# Designing an antibody Fv against a polyketide cyclase

How does an antibody grip a surface where so many residues have little or no side chain? This site on a polyketide cyclase from a Porticoccaceae bacterium combines glycine-rich turns, which offer mainly backbone, with a helix mixing hydrophobic and charged groups. All structures and binding effects here are computed, not measured in a laboratory.

Target: MAWDIFKKPDRVDWVPGVKHCIFDGEIRTLDFPGVGKIREKILCLDHDRKIIEYSCIETPGNLENHHAKIEIRGNPNNDSCTLVWTVIVSPKELEPFIEQSMLGCLGAINELLTAK

Starting Fv: VH: DVQLQESGPSLVKPSQTLSLTCSVTGDSISSLGWSWIRKFPGNRLEYMGYVNLDGDAYYNPSLKSRISITRDTSKNQYYLDLNSVTTEDTATYYCANFFGTYWGQGTLVTVSA VL: DIVLTQSPATLSVTPGNSVSLSCRASQSVLRALHWYQQKSHESPRLLIKYNRYLESGIPSRFRGRGRGTRFRLSINSVETEDFGMYFCQQTYDDHPTFGGGTKLEIK

The two are predicted to dock like this:
């Protein structure tokens, strides 16, 4: 089930190159290859709606704003689901970098869901 | 456009330190992670290591005792130092960004007495 | 280290035919596997990210297949510009590694 990947904020096997995450109940800290140590605040964790929202609050580089949401929408006709991943980031020059990172994660997520 | 150019000696003696510079234009080295990769005779590629945006470096375990990757953000350059070289270190050395979308042209370094 | 084993070492093909190059990982890398091309006297060129996404400017005749430990690069209707070395690379862990390469040459 896709929500099993995201419902525990310290689970990072879906993020390429990240092996370790420390989660204190509010903020997760991880070492992201190519970037360095980042910290993300979990803004919302709603198990009923299967929504996690988070924002990067500390990172190397020039990130000004970051807000992300992952929502898992089930298909009532079968066991499939739709992952909706929305990221708002500034400055806009960071969008290609964020997109490339998201593509890597989507590949890992798909593998985890189909490896059963 | 982001451009990378390797520079340094083309000939180094055994037991010396191989020092290379990658000069980056078209973007700040503080906005990407950066790598060193080498190609041996016989077309084998080896990932040597990378430096993150925060300046921390990560190295191939087989090289860890003798490699250093550093940077100078004021010059927009990053560096490879490889200590105690032998003839087995003869290779074409490439700088590249972490994601592999930008590469330098490569520089052949020969280790010979 | 995650070892990537590419086969065959050399693949001879007549232009117009299709080929498939193999890359096997010593452990699962999920889909964190990428393909590079290197022609003589050139730098490596990224072709496919995460075994699925074509890099900008790469023709659609290149395709990645597989996941986990077994990956293939397909080239439909090989063109003369396609000859050269092909490498897979994994970025699953914090120590990226390359495969040994496959040389694609004219038959």
């Amino acid at each position: 089930m896709a929500w099993d990947i995201f419902k525990k904020p310290d689970r990072v096997d879906w993020v390429p190159g990240v092996k370790h995450c420390i989660f204190d109940g509010e903020i997760r800290t991880l070492d992201f290859p190519g970037v360095g140590k980042i910290r993300e605040k979990i803004l919302c964790l709603d198990h009923d709606r299967k929504i996690i929202e988070y924002s990067c609050i500390e990172t190397p580089g020039n990130l000004e704003n970051h807000h992300a949401k992952i929502e898992i929408r089930g298909n009532p006709n079968n066991d499939s689901c739709t992952l909706v991943w929305t990221v708002i980031v500034s400055p806009k020059e960071l969008e290609p970098f964020i997109e490339q990172s998201m593509l890597g994660c989507l590949g890992a997520i798909n593998e985890l869901l189909t490896a059963k | 456009d982001v451009q990378l150019q390797e520079s340094g000696p083309s000939l180094v003696k055994p037991s010396q330190t191989l020092s290379l510079t990658c000069s980056v234009t078209g973007d700040s080295i503080s906005s990407l992670g950066w790598s060193w990769i080498r190609k041996f005779p016989g077309n084998r590629l080896e990932y040597m290591g990378y430096v993150n945006l925060d300046g921390d470096a990560y190295y191939n375990p087989s090289l860890k005792s003798r490699i250093s990757i550093t940077r100078d953000t004021s010059k927009n350059q990053y560096y490879l130092d490889l200590n105690s070289v032998t003839t087995e270190d003869t290779a074409t050395y490439y700088c590249a960004n972490f994601f592999g979308t930008y590469w330098g042209q490569g520089t052949l370094v020969t280790v010979s007495a | 280290d995650i070892v990537l084993t590419q086969s065959p070492a050399t693949l001879s093909v007549t232009p117009g035919n299709s080929v498939s190059l193999s890359c096997r990982a010593s452990q699962s890398v999920l889909r964190a596997l990428h393909w590079y091309q290197q022609k003589s006297h050139e730098s490596p060129r990224l072709l496919i990210k995460y075994n699925r996404y074509l890099e900008s400017g790469i023709p659609s005749r290149f395709r990645g297949r597989g996941r986990g430990t077994r990956f293939r690069l397909s080239i439909n209707s090989v063109e003369t510009e396609d000859f050269g070395m092909y490498f897979c690379q994994q970025t699953y862990d914090d120590h990226p590694t390359f495969g040994g390469g496959t040389k694609l040459e004219i038959k």

Numbering is sequential along each chain. Binder residues are marked VH or VL.

## Round 1

What does VH S31L do at a CDR-H1 serine with no steady target contact? It is predicted to stabilize the complex and is kept. The leucine brushes target N62 and L94, perhaps beginning to cover a hydrophobic patch. VH D54 also gains hydrogen bonds to the backbone of target V35 and K37, though it now lies near the like charge of target D31.

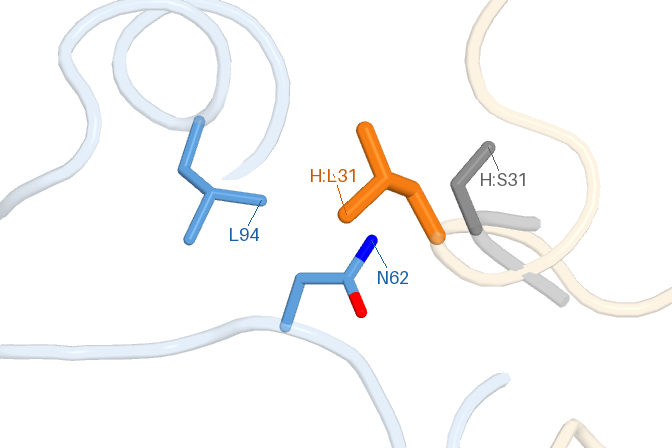
VH S31L beside target N62 and L94, with the old side chain gray, the new one orange and target residues blue. Each close-up shows one of several predicted models, with close polar atoms joined by dashes; some don't hold up in repeat predictions, and the text doesn't count them.

## Round 2

VH N52, in CDR-H2, lies against target G34 to G36 and hydrogen-bonds to the G34 backbone. How does VH N52D fare? The modelled interaction gets much weaker, with no reliable pose, so asparagine stays. Aspartate is similar in shape, but probably suffers from burying a charge and losing a hydrogen-bond donor.

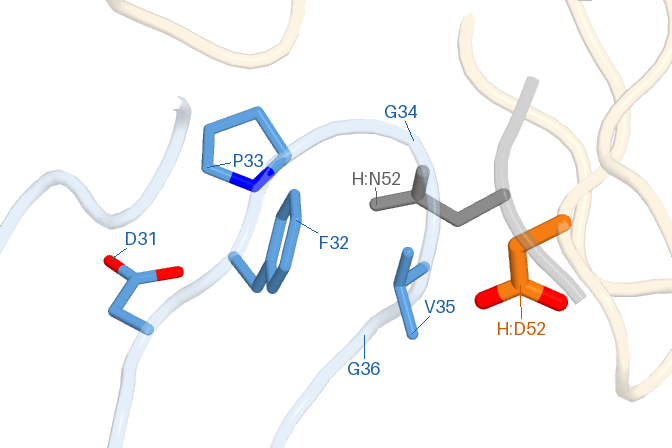
VH N52D with target D31 through G36.

## Round 3

VH L32 touches target F97, while VL L54 has no steady contact. What follows from VH L32I and VL L54R together? The pair is predicted to be beneficial and is carried forward. VH I32 reaches target G34 as well as F97, VH L31 settles against target E93 and F97, and VL R31 forms a salt bridge with target E111. VL R54 makes no steady contact, so closer CDR-H1 packing is a plausible explanation, though neither substitution is tested alone.

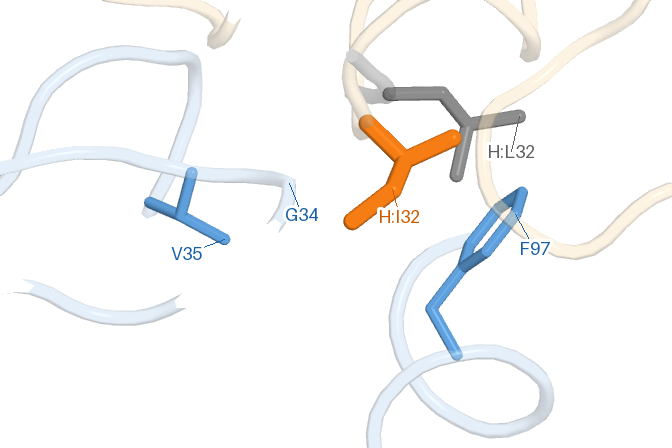
VH L32I near target G34, V35 and F97.

## Round 4

VH G100, in CDR-H3, has no lasting contact with the target. What happens with VH G100L? It is predicted to stabilize the complex greatly and joins the best design so far. The leucine makes no steady contact either. Backbone hydrogen bonds appear from VH S30 to target N62, and VH N52 bonds to the target V35 backbone, while VL loses contacts with target G107, A108 and E111. Replacing a flexible glycine may steady the loop, but the contacts do not establish the cause.

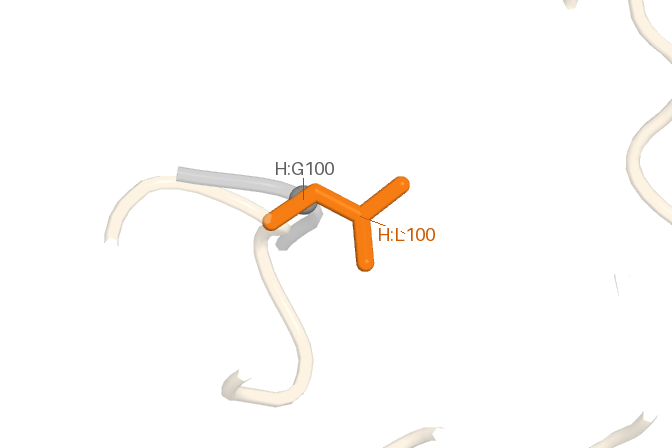
VH G100L, with no target residue close enough to draw.

## Round 5

VH I32 rests on target G34 and F97, VH G33 shares a backbone hydrogen bond with target G34, and VH Y102 has no steady contact. What comes of VH I32D/G33R/Y102R? The set is predicted to be severely deleterious and is dropped. No dependable pose emerges. A carboxylate beside F97 or a long arginine where glycine meets the target could each be responsible.

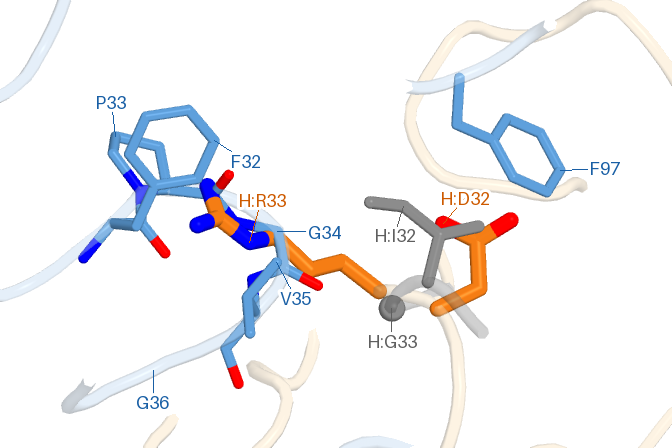
VH G33R and I32D laid onto the earlier pose, with target F32 through G36 and F97.

## Round 6

VH L53 contacts target V35 and P60 and bonds to V35 through its backbone. In CDR-L2, VL Y50 covers target L103 and G104, and VL Y53 also meets L103. How does VH L53Q with VL Y50M/Y53N compare? The modelled interaction gets far weaker, and all three are discarded. The model cannot place the Fv confidently, possibly because hydrophobic and aromatic packing is reduced on both chains at once.

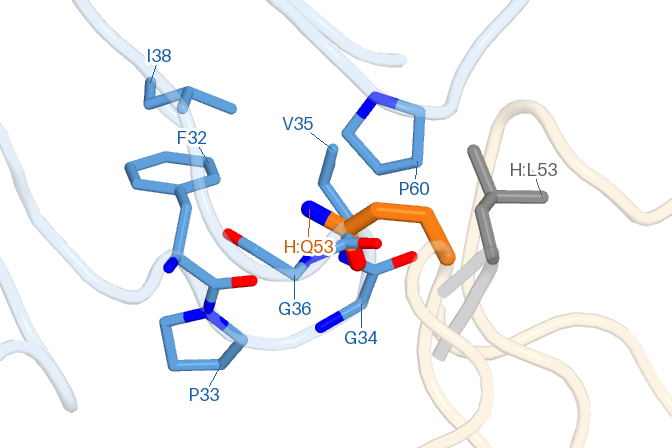
VH L53Q laid onto the earlier pose, near target V35, I38 and P60.

## Round 7

VH D54 touches target G36 and P60 and hydrogen-bonds to the V35 and K37 backbone; VL L30 lies against target E111. What is the effect of VH D54N with VL L30D? They are predicted to destabilize the complex sharply and are not kept. The pose becomes uncertain. VL D30 may repel E111, and VH N54 may accept hydrogen bonds less well than aspartate.

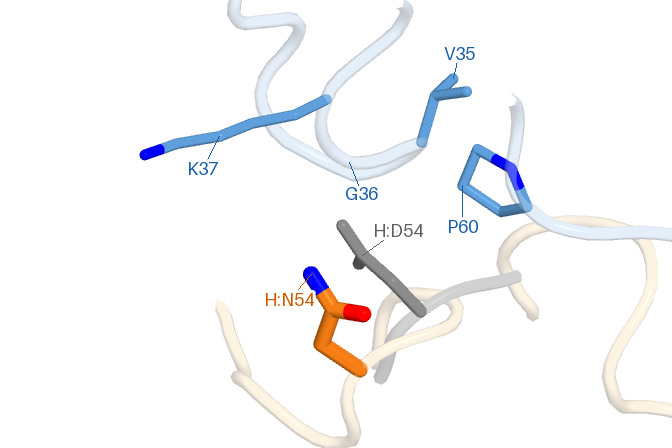
VH D54N beside target V35, G36, K37 and P60.

## Round 8

VH F98, in CDR-H3, sits on target P33 and G34. Which way does VH F98I move the prediction? It is predicted to be strongly deleterious, so phenylalanine remains. Isoleucine touches the same two residues, and the contacts alone do not explain the loss. A flat ring probably covers proline and glycine better than a branched chain does.

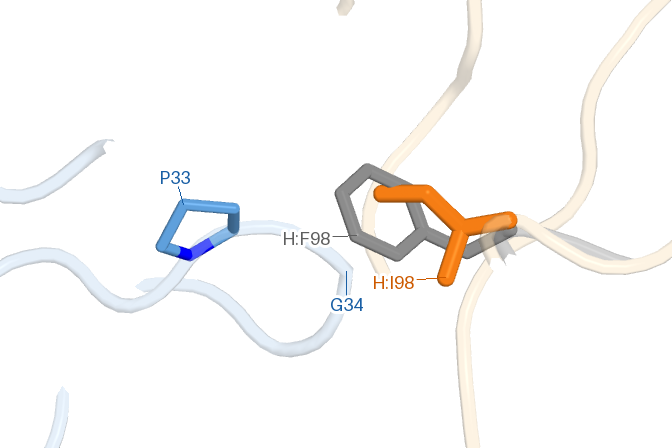
VH F98I against target P33 and G34.

## Round 9

VH N52 now hydrogen-bonds to the backbone of both target G34 and V35, and also touches G36. What about VH N52T, another small polar residue? The modelled interaction weakens greatly, and the substitution is rejected. Threonine still touches G34 and V35 but loses G36 and both hydrogen bonds. Its shorter side chain apparently cannot reproduce the amide's geometry.

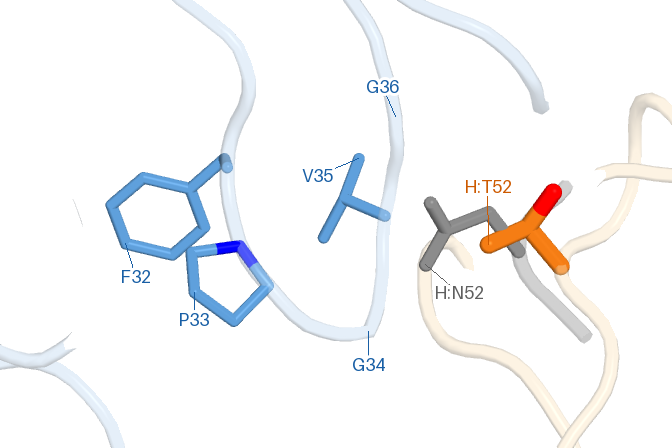
VH N52T with target F32 through G36.

## Round 10

VH S30 shares a backbone hydrogen bond with target N62, VL L30 touches target E111, and VL Y53 touches target L103. Where does VH S30N with VL L30I/Y53H lead? The trio is predicted to stabilize the complex and becomes the best design so far. Each new residue keeps its predecessor's contact. Framework residue VL K49 trades target Q100 for L103 and a salt bridge with E99, VL Y50 picks up Q100, and VH N52 loses its bond to target V35. A better fit along the helix may account for the gain, but no single substitution can be credited.

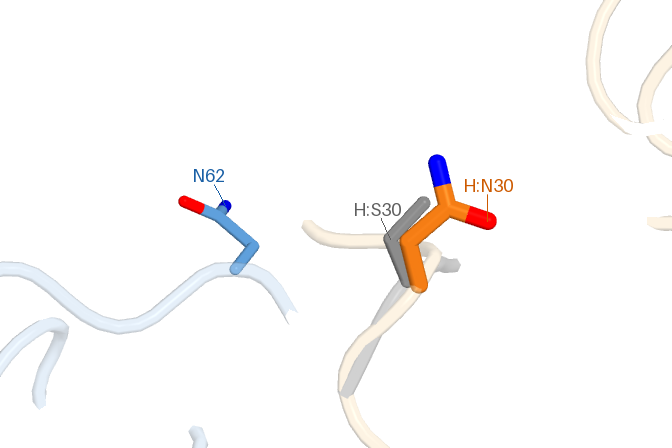
VH S30N beside target N62.

## Round 11

VH N52 still lies along target G34 to G36, bonded to the G34 backbone. What does VH N52M make of that space? It is predicted to destabilize the complex, though less than aspartate or threonine, and is set aside. Methionine keeps the packing and adds target P33, but the hydrogen bond goes, and VH D27 nears the like charge of target E93. All three replacements suggest that this position favors a neutral amide.

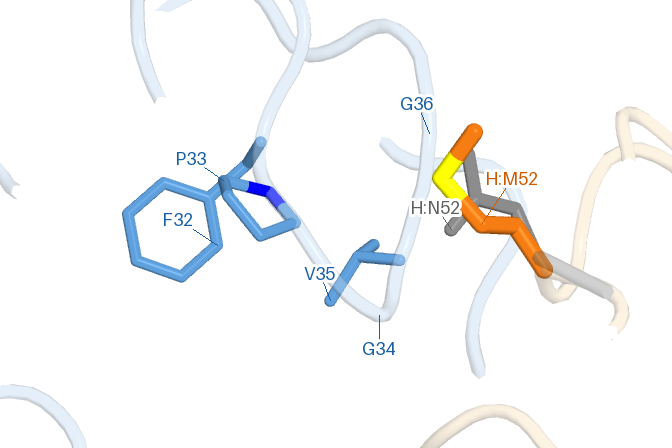
VH N52M with target F32 through G36.

## Round 12

VH I29 only grazes target N62, while VL Y50 spans target Q100, L103 and G104. How do VH I29Y and VL Y50I perform together? The modelled interaction becomes far weaker, so neither is retained. No trustworthy pose is found. Tyrosine might crowd CDR-H1, or isoleucine might cover the helix poorly. As in round 6, the loss of VL Y50 is only a suspect.

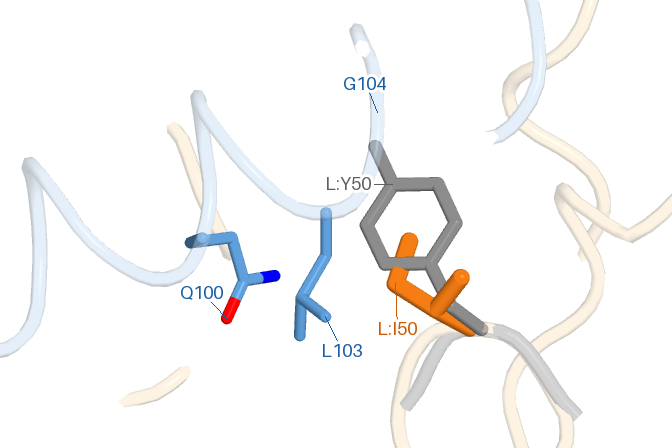
VL Y50I laid onto the earlier pose, with target Q100, L103 and G104.

## Round 13

VH S28 touches and hydrogen-bonds to target E93, VH L53 meets target V35 and P60, and VL H53 meets target L103. What results from VH S28N/L53F with VL H53Y? The combination is predicted to be highly deleterious and is abandoned. VL Y53 keeps L103, and VH F53 adds target G61 and a backbone bond to G34. However, VH N28 loses E93, and VH L31 shifts from target N62, E93 and F97 to V35. Displacement of CDR-H1 may outweigh the gains.

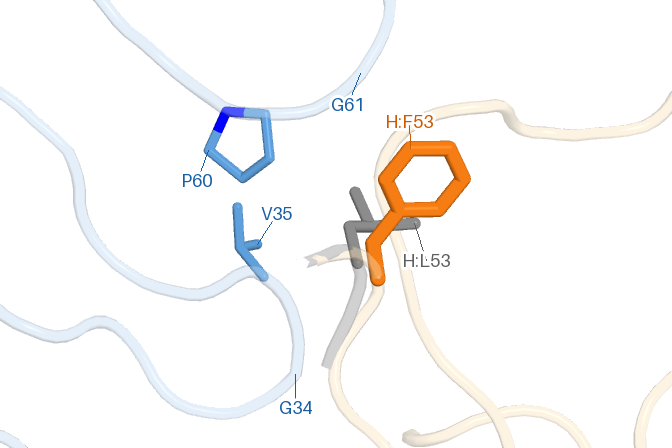
VH L53F with target G34, V35, P60 and G61.

## Round 14

VL R31, in CDR-L1, now makes only slight contact with target N110. What difference does VL R31N make? It is predicted to be neutral, and the best design so far keeps arginine. Asparagine hydrogen-bonds to the target L103 backbone and a few contacts appear elsewhere, including VL I30 with target G107. Added contacts evidently need not improve the prediction.

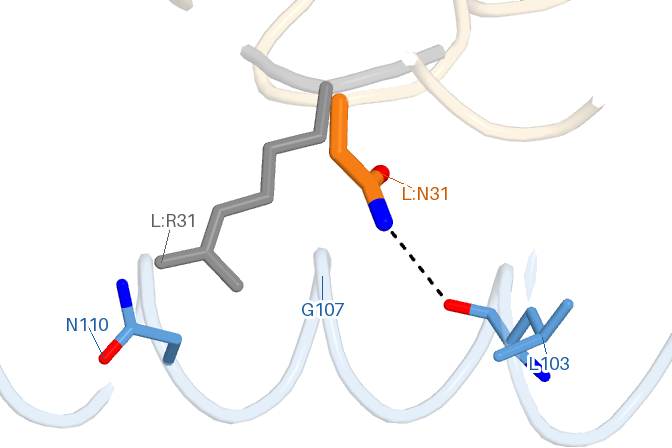
VL R31N near target L103, G107 and N110.

## Round 15

VH I29 brushes target N62, VH Y50 brushes target P33 and G34, and VH L53 holds target V35 and P60. What does VH I29V/Y50R/L53F bring? It is predicted to destabilize the complex heavily and is not adopted. The model finds no convincing pose. VH L53F recurs from round 13, so its bulk may matter, but arginine beside the largely nonpolar turn could also be at fault.

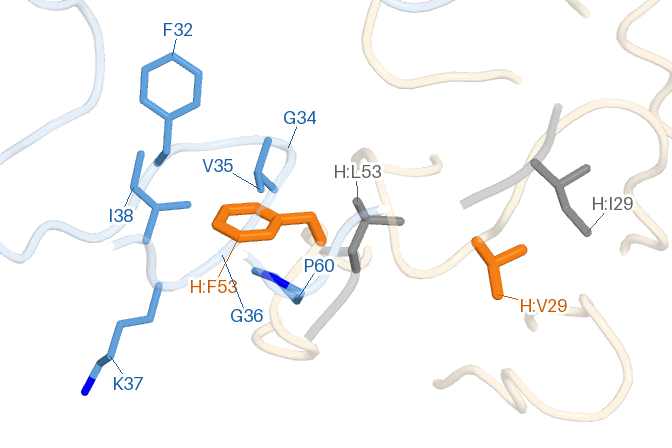
VH L53F and I29V laid onto the earlier pose, near target G34 through I38 and P60.

## What does this target want from a binder?

The best design overall comes from round 10 and carries VH S30N/S31L/L32I/G100L and VL L30I/Y53H/L54R. Its modelled interaction is far stronger than the starting one, with a confidently predicted interface.

Final Fv: VH: DVQLQESGPSLVKPSQTLSLTCSVTGDSINLIGWSWIRKFPGNRLEYMGYVNLDGDAYYNPSLKSRISITRDTSKNQYYLDLNSVTTEDTATYYCANFFLTYWGQGTLVTVSA VL: DIVLTQSPATLSVTPGNSVSLSCRASQSVIRALHWYQQKSHESPRLLIKYNRHRESGIPSRFRGRGRGTRFRLSINSVETEDFGMYFCQQTYDDHPTFGGGTKLEIK

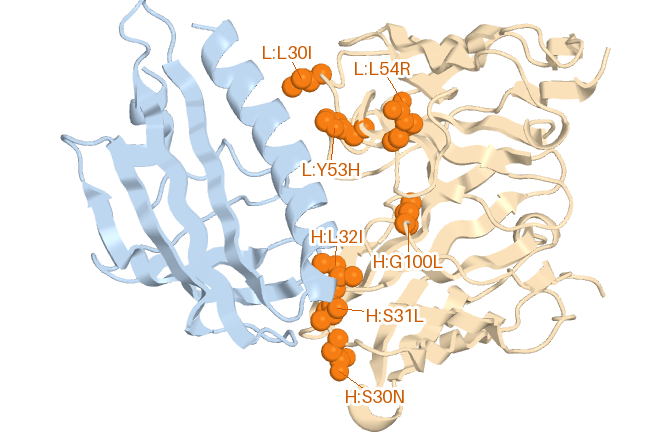
The final complex, target pale blue and binder pale orange, with side chains that differ from the start as orange spheres.

The predictions favor close recognition of the target's P33 to K37 stretch, with an amide at VH 52, an aromatic ring at VH 98, and backbone hydrogen bonds from VH G33, L53 and D54. They also favor aliphatic side chains at VH 31 and 32 around target F97, which VH F99 contacts too, and leucine over glycine at VH 100.

Along the helix, the favored design uses the rings of VL Y50 and H53 on target L103 and places VL I30 against target E111. Its polar links join VH S28 to target E93, VL K49 to target E99, and VL D94 to target K19.

The predictions argue against swapping VH N52 or F98. More tentatively, since these substitutions came in groups, they discourage new charges at VH 32, 33 and 50, an acid at VL 30, and replacing VH L53, VH D54 or VL Y50.